# Reading an antibody interface with a DUF951 protein

The target is a DUF951 domain-containing protein from a Chloroflexota bacterium: MAVEFHLGERLTLRKPHPCGGVEWRVERLGADVGIRCLTCGHYLLTPRRKLERAAKSHLPPASVEGAS

The starting binder is an antibody Fv: VH: QVHLVQSGSELKKPGASVKVSCKASGYPFTKLIIKWVRQAPGQGLEWMGWILADSGKPAYAQGFTGRFVFSLDTSVDTAFLEISSLKTEDTGIYYCATQKLPQTVDVDDDEPYREVWGRGTLVTVSS VL: QSVLTQPPSASGTPGQSVNISCSGSSSNVDLLYVYWYQQLPGTAPKLLIYRNDKRASGVPDRFSGSKSDTSASLAISGLRSEDEADYYCATSVSSSPVMLFGGGTKLTVL

A model of the two together, with the target as the first chain:
């Protein structure tokens, strides 16, 4: 099952960013996925499959219908 | 392999300025983050902040937002820490440290996670 | 705001094990990843542990890290005289772009 990424989604990765930051934001969707470190602003454009394997908490925000 | 060489010891009087250098080699400089740490004599370590070598964007810890300035000269692969209006409590060893900024996400937990440190620069401020 | 607290000293004998604790407020430890550094006398610090329990490159497996709700621990098994050093925990905090060090622990080996 492929994991879907959404614009604005926040991710944590298995390895911390060298600045010490813990969260990244999805800022681009396409052939590659763009993410930005929320602490220092460093940007990565990376293949989707790499991001799926590197994400520790990559499930999209609770976007499933059914909120009360 | 990344290597850092820091400038030599400095002896200064209160009110003067000092500029500590940290020259990097062995990896493209603009793909590094340069971090700065202070250690007063007989005291613990304090993160002062960092600077991204690609953009020159700095960040400073609380307490280091005034007289402390990080800068770069990418033509000689060197980062600088400048301390103005020196006080005697600025006496200490100033370390630079670095890591490679990721160019892609790292998918393997077994891959190296490495932080490289300079040997430190002693700054002594006394009357 | 929150400060990482470490015991100022610890001791052990060669071949034994020692644990060094690192405590913070719930707002820091509950949201943060813990790092451990070793500083041998007269040398620069060296990263031992990142993200609570992962060993940095080249660090022997007798060094291990753990974290619970509000505290973290560095364990050193099979103590050797060369382990005599200062040990610092450090953590990322959500309110600052810069990590914080604990106060440090001086480890004496017999």
């Amino acid at each position: 099952m492929a994991v879907e990424f959404h614009l604005g989604e926040r991710l944590t990765l298995r390895k911390p960013h060298p600045c010490g930051g813990v969260e990244w934001r999805v800022e681009r969707l396409g052939a590659d996925v763009g993410i930005r470190c929320l602490t220092c602003g460093h940007y990565l454009l990376t293949p989707r499959r790499k991001l799926e394997r590197a994400a520790k908490s990559h499930l999209p925000p609770a976007s499933v219908e059914g909120a009360s | 392999q990344v290597h850092l060489v820091q400038s030599g010891s400095e002896l200064k009087k209160p009110g003067a300025s000092v500029k500590v250098s940290c020259k990097a080699s062995g990896y493209p400089f603009t793909k590094l983050i340069i971090k700065w740490v202070r250690q007063a004599p007989g005291q613990g370590l304090e993160w002062m902040g960092w600077i991204l070598a690609d953009s020159g964007k700095p960040a400073y810890a609380q307490g280091f937002t005034g007289r402390f300035v990080f800068s770069l000269d990418t033509s000689v692969d060197t980062a600088f820490l400048e301390i103005s209006s020196l006080k005697t409590e600025d006496t200490g060893i100033y370390y630079c440290a670095t890591q490679k900024l990721p160019q892609t996400v790292d998918v393997d937990d077994d891959e190296p996670y490495r932080e490289v440190w300079g040997r430190g620069t002693l700054v002594t401020v006394s009357s | 705001q929150s400060v990482l607290t470490q015991p100022p000293s610890a001791s052990g004998t060669p071949g034994q094990s020692v644990n060094i604790s690192c405590s913070g407020s719930s707002s820091n430890v509950d949201l943060l990843y813990v790092y451990w550094y070793q500083q041998l006398p007269g040398t620069a610090p060296k990263l031992l542990i990142y993200r609570n329990d992962k060993r940095a490159s080249g660090v022997p497996d007798r060094f291990s890290g753990s974290k619970s709700d509000t505290s973290a621990s560095l364990a050193i098994s099979g103590l050797r005289s060369e382990d005599e050093a200062d040990y610092y925990c450090a953590t990322s905090v959500s309110s600052s772009p810069v990590m914080l060090f604990g106060g440090g622990t001086k480890l004496t080996v017999l």

The site includes the target's Leu13–Cys19 loop, the Thr39–Pro47 stretch and a helix carrying Lys50 and Arg53. Binder residues are marked HC (heavy chain) or LC (light chain) and numbered sequentially along each chain; unmarked residues are the target's. All structures and outcomes here come from computed predictions, not affinity measurements.

## 1. HC R114I

HC Arg114, in CDR-H3, makes no lasting target contact. What does isoleucine do here?

Predicted binding is essentially unchanged, and the starting design stays. Isoleucine also lacks steady contact, although HC Asp106 switches its salt bridge from Lys15 to Lys50.

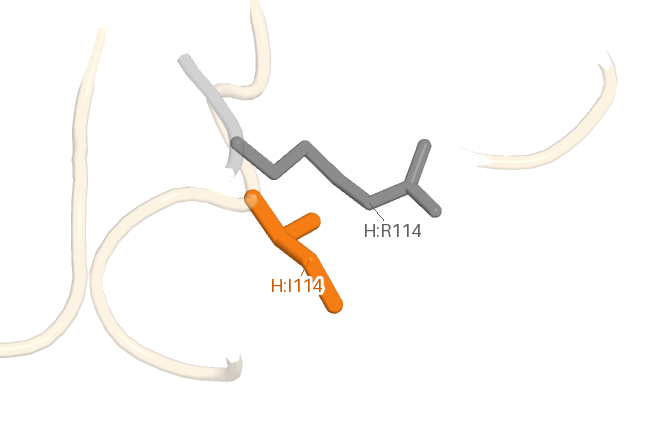
HC R114I is shown with the old side chain gray and the new orange; target residues, blue in other close-ups, are too distant to appear. The close-ups each come from a single predicted structure, whose polar contacts are dashed; the discussion ignores those that don't recur across predictions.

## 2. HC P112S and LC N52D

HC Pro112 in CDR-H3 grazes Lys15, while LC Asn52 in CDR-L2 has no regular partner. How do serine and aspartate fare?

The variant ranks lower and cannot be placed reliably on the target. Either altered loop flexibility or the added charge could be responsible.

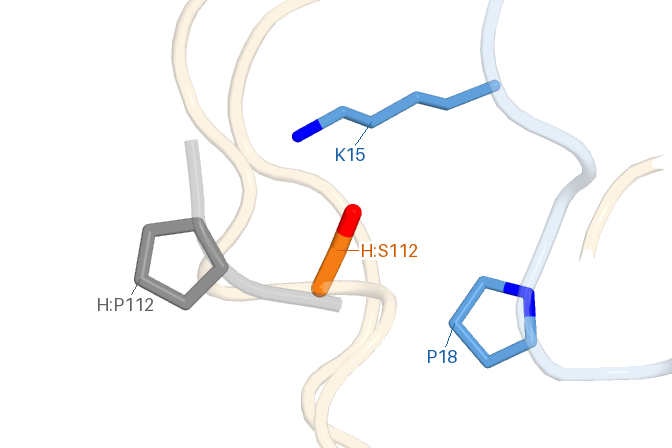
HC P112S is overlaid on the earlier pose, beside Lys15 and Pro18.

## 3. HC Y113E and LC L32V

HC Tyr113 in CDR-H3 rests against Pro16; LC Leu32 in CDR-L1 makes no steady contact. What follows from glutamate and valine?

Predicted affinity falls, and no dependable pose emerges. Losing the ring against Pro16 may matter in this setting, though the mutations are not separated.

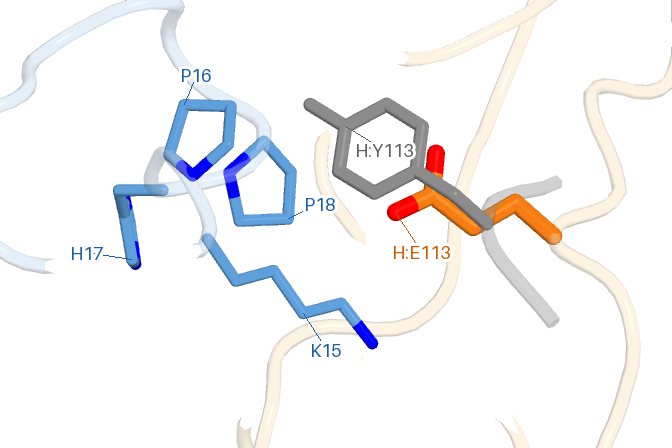
HC Y113E appears with Lys15, Pro16, His17 and Pro18.

## 4. HC E111Q

HC Glu111 in CDR-H3 forms a backbone hydrogen bond with Lys15. Does removing its charge matter?

The ranking hardly moves, so glutamate stays. Glutamine keeps the bond, as expected of a contact that runs through the backbone.

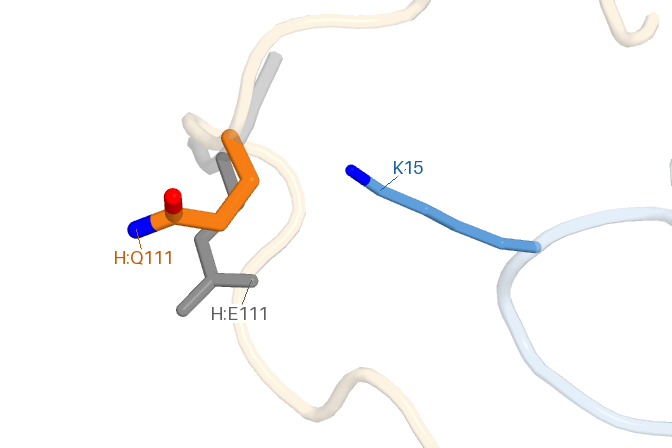
HC E111Q is shown beside Lys15.

## 5. HC Q103R and LC P97T

HC Gln103 in CDR-H3 brushes Leu44, and LC Pro97 in CDR-L3 brushes Cys19 and Thr39. What happens with arginine and threonine?

Predicted binding is reduced, and the pose is uncertain. Such faint original contacts do not explain the loss.

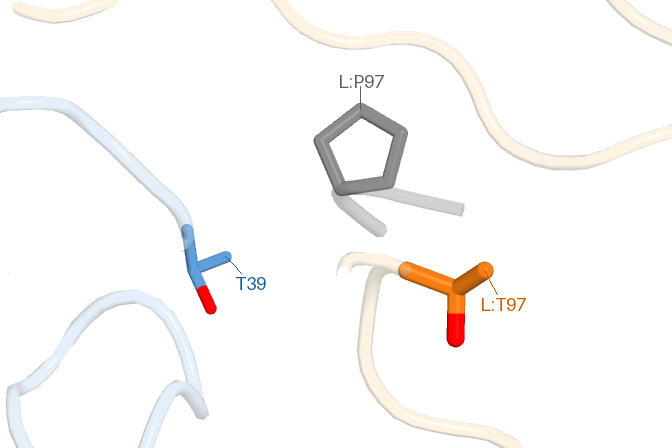
LC P97T is drawn with Thr39.

## 6. HC K57L

HC Lys57 in CDR-H2 hydrogen-bonds to the Cys40 backbone. How does leucine compare?

It ranks worse, without a reliable placement. Leucine's side chain cannot donate a hydrogen bond, which probably costs the binder an anchor.

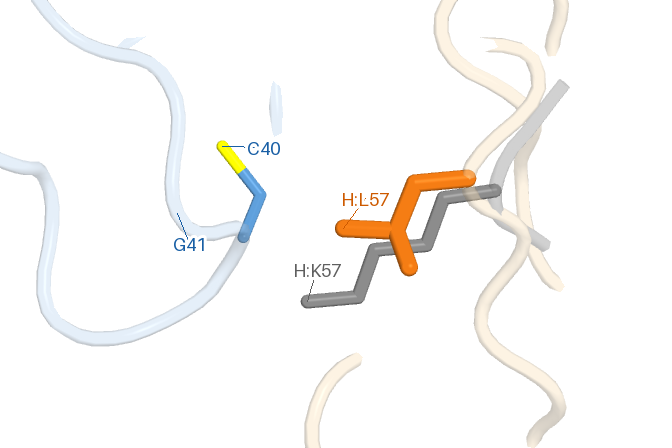
HC K57L appears near Cys40 and Gly41.

## 7. HC L101V and LC S92L

HC Leu101 in CDR-H3 lies against His42, while LC Ser92 in CDR-L3 hydrogen-bonds to the Gly20 backbone. What do valine and leucine bring?

Predicted affinity falls, leaving the new contacts unresolved. Valine's shorter reach or the missing serine hydroxyl could account for it.

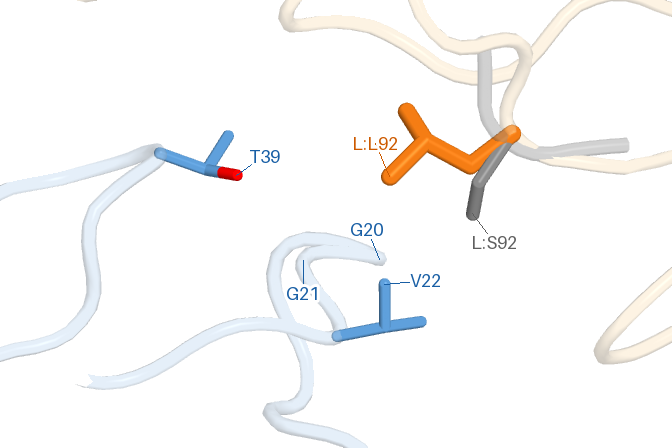
LC S92L is shown with Gly20, Gly21, Val22 and Thr39.

## 8. HC K35F

HC Lys35 in CDR-H1 hydrogen-bonds to the Pro18 backbone. What is the effect of phenylalanine?

This variant ranks lower and has no trustworthy pose. A bulky ring without a donor seems poorly matched to a backbone carbonyl.

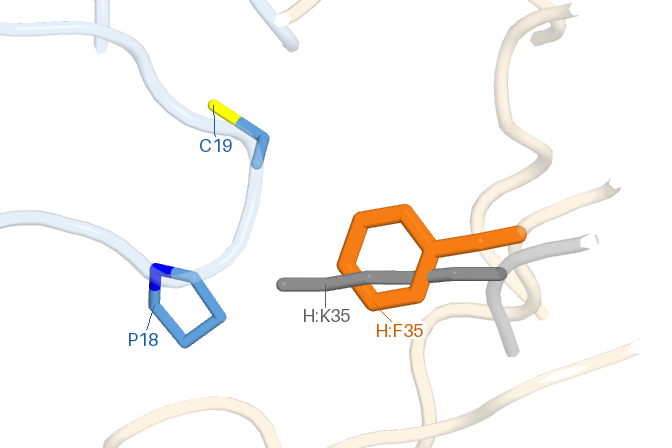
HC K35F appears beside Pro18 and Cys19.

## 9. HC P102W and LC S94T

HC Pro102 in CDR-H3 touches His17, Pro18, His42 and Leu44, with a backbone hydrogen bond to His42. LC Ser94 in CDR-L3 has no steady partner. How do tryptophan and threonine fare?

Predicted affinity rises sharply, making this the best design so far. Tryptophan keeps the His42 bond and the packing with His17, Pro18 and Leu44, while also reaching Leu13, Lys15, Pro16 and Trp24. Its broad ring probably covers surface that proline cannot. LC Thr94 remains unengaged, but both mutations arrive together and both carry forward.

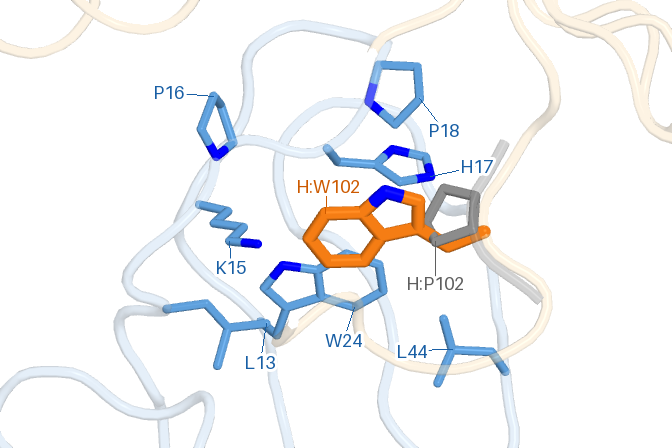
HC P102W is shown among Leu13, Lys15, Pro16, His17, Pro18, Trp24 and Leu44.

## 10. LC L32V

LC Leu32 still has no lasting target contact. What does valine do alone?

Predicted binding stays about level, and the mutation is set aside. Valine finds no partner either, suggesting that this position contributes little directly.

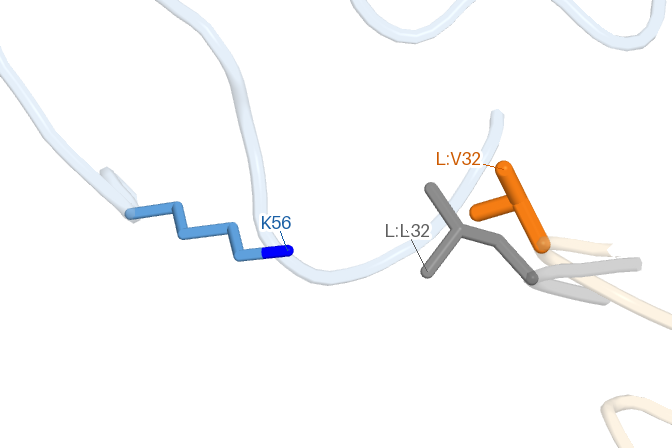
LC L32V is drawn with Lys56.

## 11. HC D54E and HC L101P

HC Asp54 in CDR-H2 just reaches His42, against which HC Leu101 packs. What happens with glutamate and proline?

The variant ranks far worse, with no dependable pose. Proline may lose the packing and distort the backbone beside HC Trp102, though glutamate could contribute.

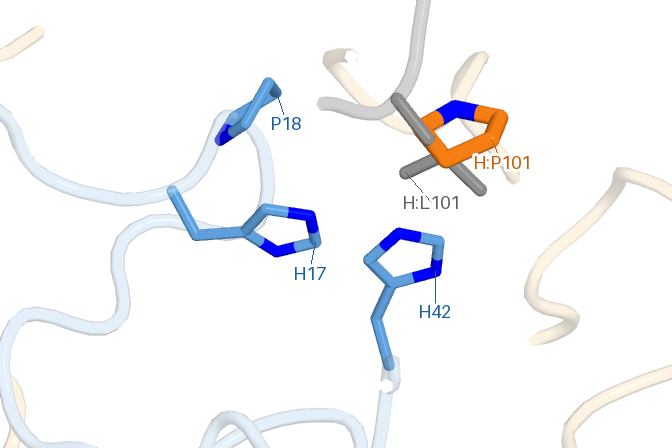
HC L101P appears with His17, Pro18 and His42.

## 12. HC W50D and HC D106N

HC Trp50 in CDR-H2 covers Cys19 and Cys40; HC Asp106 in CDR-H3 packs and forms a salt bridge with Lys15. How do aspartate and asparagine compare?

Predicted binding is greatly reduced, and placement becomes uncertain. The pair removes an aromatic surface and a salt-bridging charge, either of which might explain the drop.

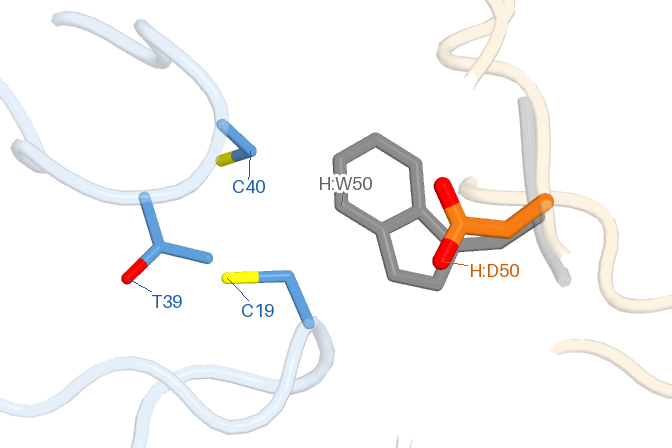
HC W50D is overlaid on the earlier pose, near Cys19, Thr39 and Cys40.

## 13. HC P112S

HC Pro112 has no steady contact in the best design so far. What does serine do by itself?

The variant ranks higher and is carried forward. Serine only skims Pro18, but HC Val105 trades Lys50 and Leu51 for Leu13 and Leu44, gaining a backbone hydrogen bond to Thr46. Removing proline may let CDR-H3 settle differently. Variant 2 includes LC N52D and lacks HC Trp102, and either difference could explain its opposite result.

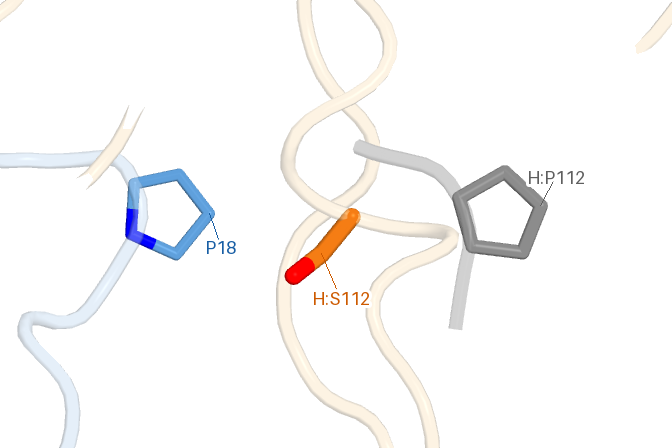
HC P112S appears near Pro18, with the old binder overlaid on the new pose.

## 14. HC W102P and LC Y33F

HC Trp102 spans the target loop, Trp24 and Leu44. LC Tyr33 in CDR-L1 hydrogen-bonds to the Arg14 backbone and touches Pro16 and Val22. What follows from proline and phenylalanine?

Predicted affinity falls steeply. Proline retains the His42 bond but packs only against His17, Pro18 and His42. Phenylalanine touches Arg14, Lys15, Pro16 and Val22 without a hydrogen bond, and CDR-H3 loses its bonds to Thr46. Together with variant 9, this points to tryptophan's importance, although neither isolates it.

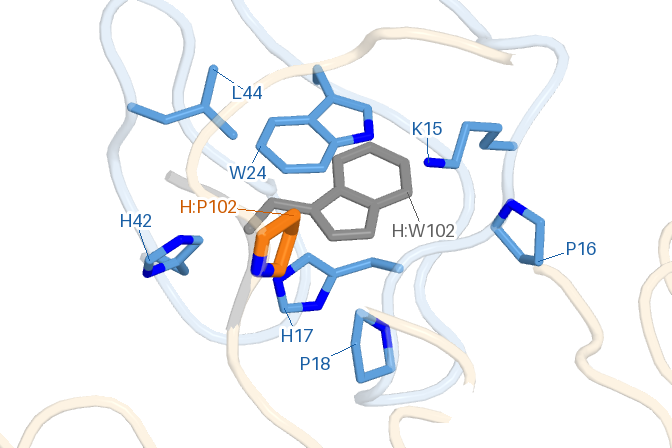
HC W102P is shown with Lys15 through Pro18, Trp24, His42 and Leu44.

## 15. HC L101F and HC D106S

HC Leu101 contacts His42, while HC Asp106 now makes a backbone hydrogen bond to Lys15 and a salt bridge with Lys50. How do phenylalanine and serine fare?

The pair ranks much lower and yields no reliable pose. Crowding near His42 and loss of the salt bridge are both plausible causes.

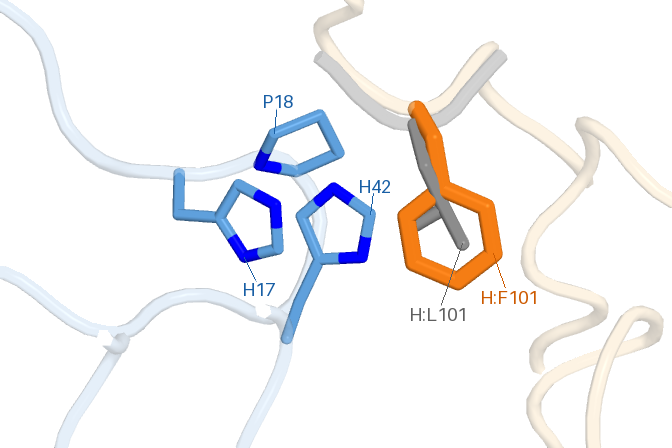
HC L101F is drawn with His17, Pro18 and His42.

## 16. HC Y113E and LC L32V

HC Tyr113 now lies against Lys15 and Pro16 and hydrogen-bonds to the Pro16 backbone; LC Leu32 remains unengaged. What do glutamate and valine do in this setting?

Predicted binding is improved, and both mutations are kept. Glutamate forms a salt bridge with Lys15, the likely source of the gain, since valine has no steady contact and is neutral in variant 10. The same pair ranks worse in variant 3. Perhaps HC Trp102 now covers Pro16, making the tyrosine ring dispensable.

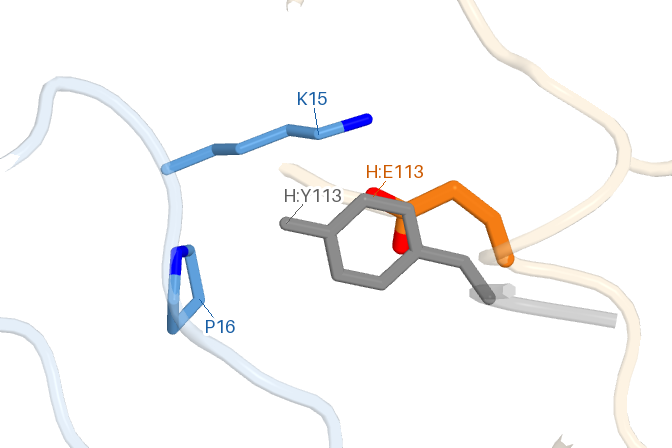
HC Y113E appears beside Lys15 and Pro16.

## 17. HC K57R and LC D30G

HC Lys57 now hydrogen-bonds to the Thr39 backbone and rests on Cys40; LC Asp30 in CDR-L1 has no regular contact. What changes with arginine and glycine?

The variant ranks about the same and is not adopted. Arginine preserves lysine's contacts and adds a bond to the Cys40 backbone, while glycine stays unengaged. Unlike leucine, arginine remains a donor, which probably explains why it is tolerated.

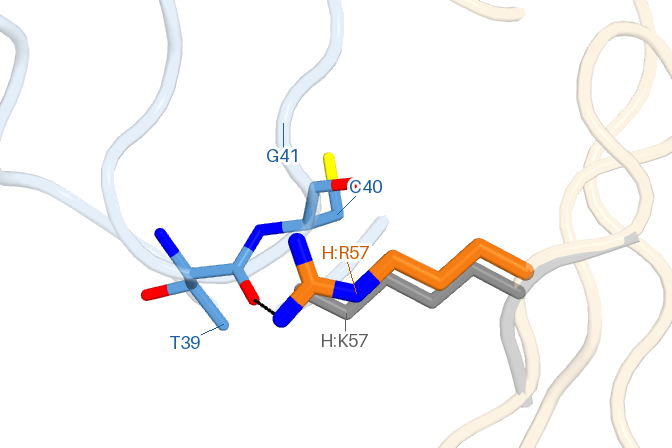
HC K57R is shown with Thr39, Cys40 and Gly41.

## What this target wants from a binder

The overall best design, variant 16, carries HC P102W, P112S and Y113E with LC L32V and S94T. It ranks far above the start and has a confidently predicted interface.

Its sequence is: VH: QVHLVQSGSELKKPGASVKVSCKASGYPFTKLIIKWVRQAPGQGLEWMGWILADSGKPAYAQGFTGRFVFSLDTSVDTAFLEISSLKTEDTGIYYCATQKLWQTVDVDDDESEREVWGRGTLVTVSS VL: QSVLTQPPSASGTPGQSVNISCSGSSSNVDLVYVYWYQQLPGTAPKLLIYRNDKRASGVPDRFSGSKSDTSASLAISGLRSEDEADYYCATSVTSSPVMLFGGGTKLTVL

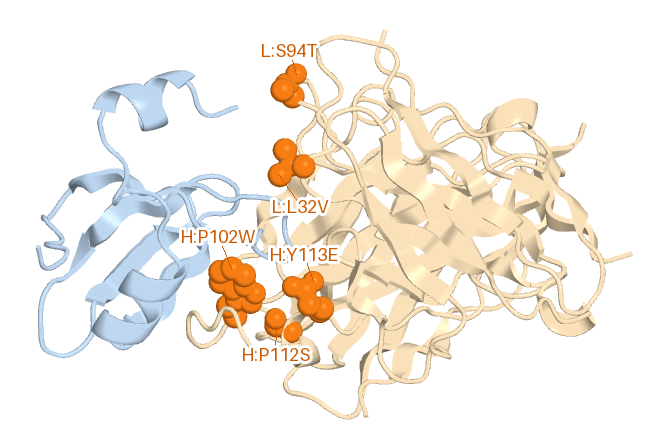
The final complex shows the target in pale blue, the binder in pale orange and the mutated side chains as orange spheres.

The predictions favor an interface led by CDR-H3, with a large aromatic at HC 102 spanning the target loop, Trp24 and Leu44, supported by aliphatic side chains at HC 101 and 105. They also favor acids facing the target's basic residues: HC Glu113 with Lys15, HC Asp106 with Lys50 and HC Asp108 with Arg53. Outside that loop, they favor keeping hydrogen-bond donors at HC 35 and 57 and, less certainly, tryptophan at HC 50 over the cysteines.

The predictions argue against hydrophobic replacements for those donors. Replacing HC Leu101 or neutralizing HC Asp106 also looks risky, though that evidence comes only from paired mutations. Context matters too: HC Ser112 and HC Glu113 appear in higher-ranking variants only once HC Trp102 is present.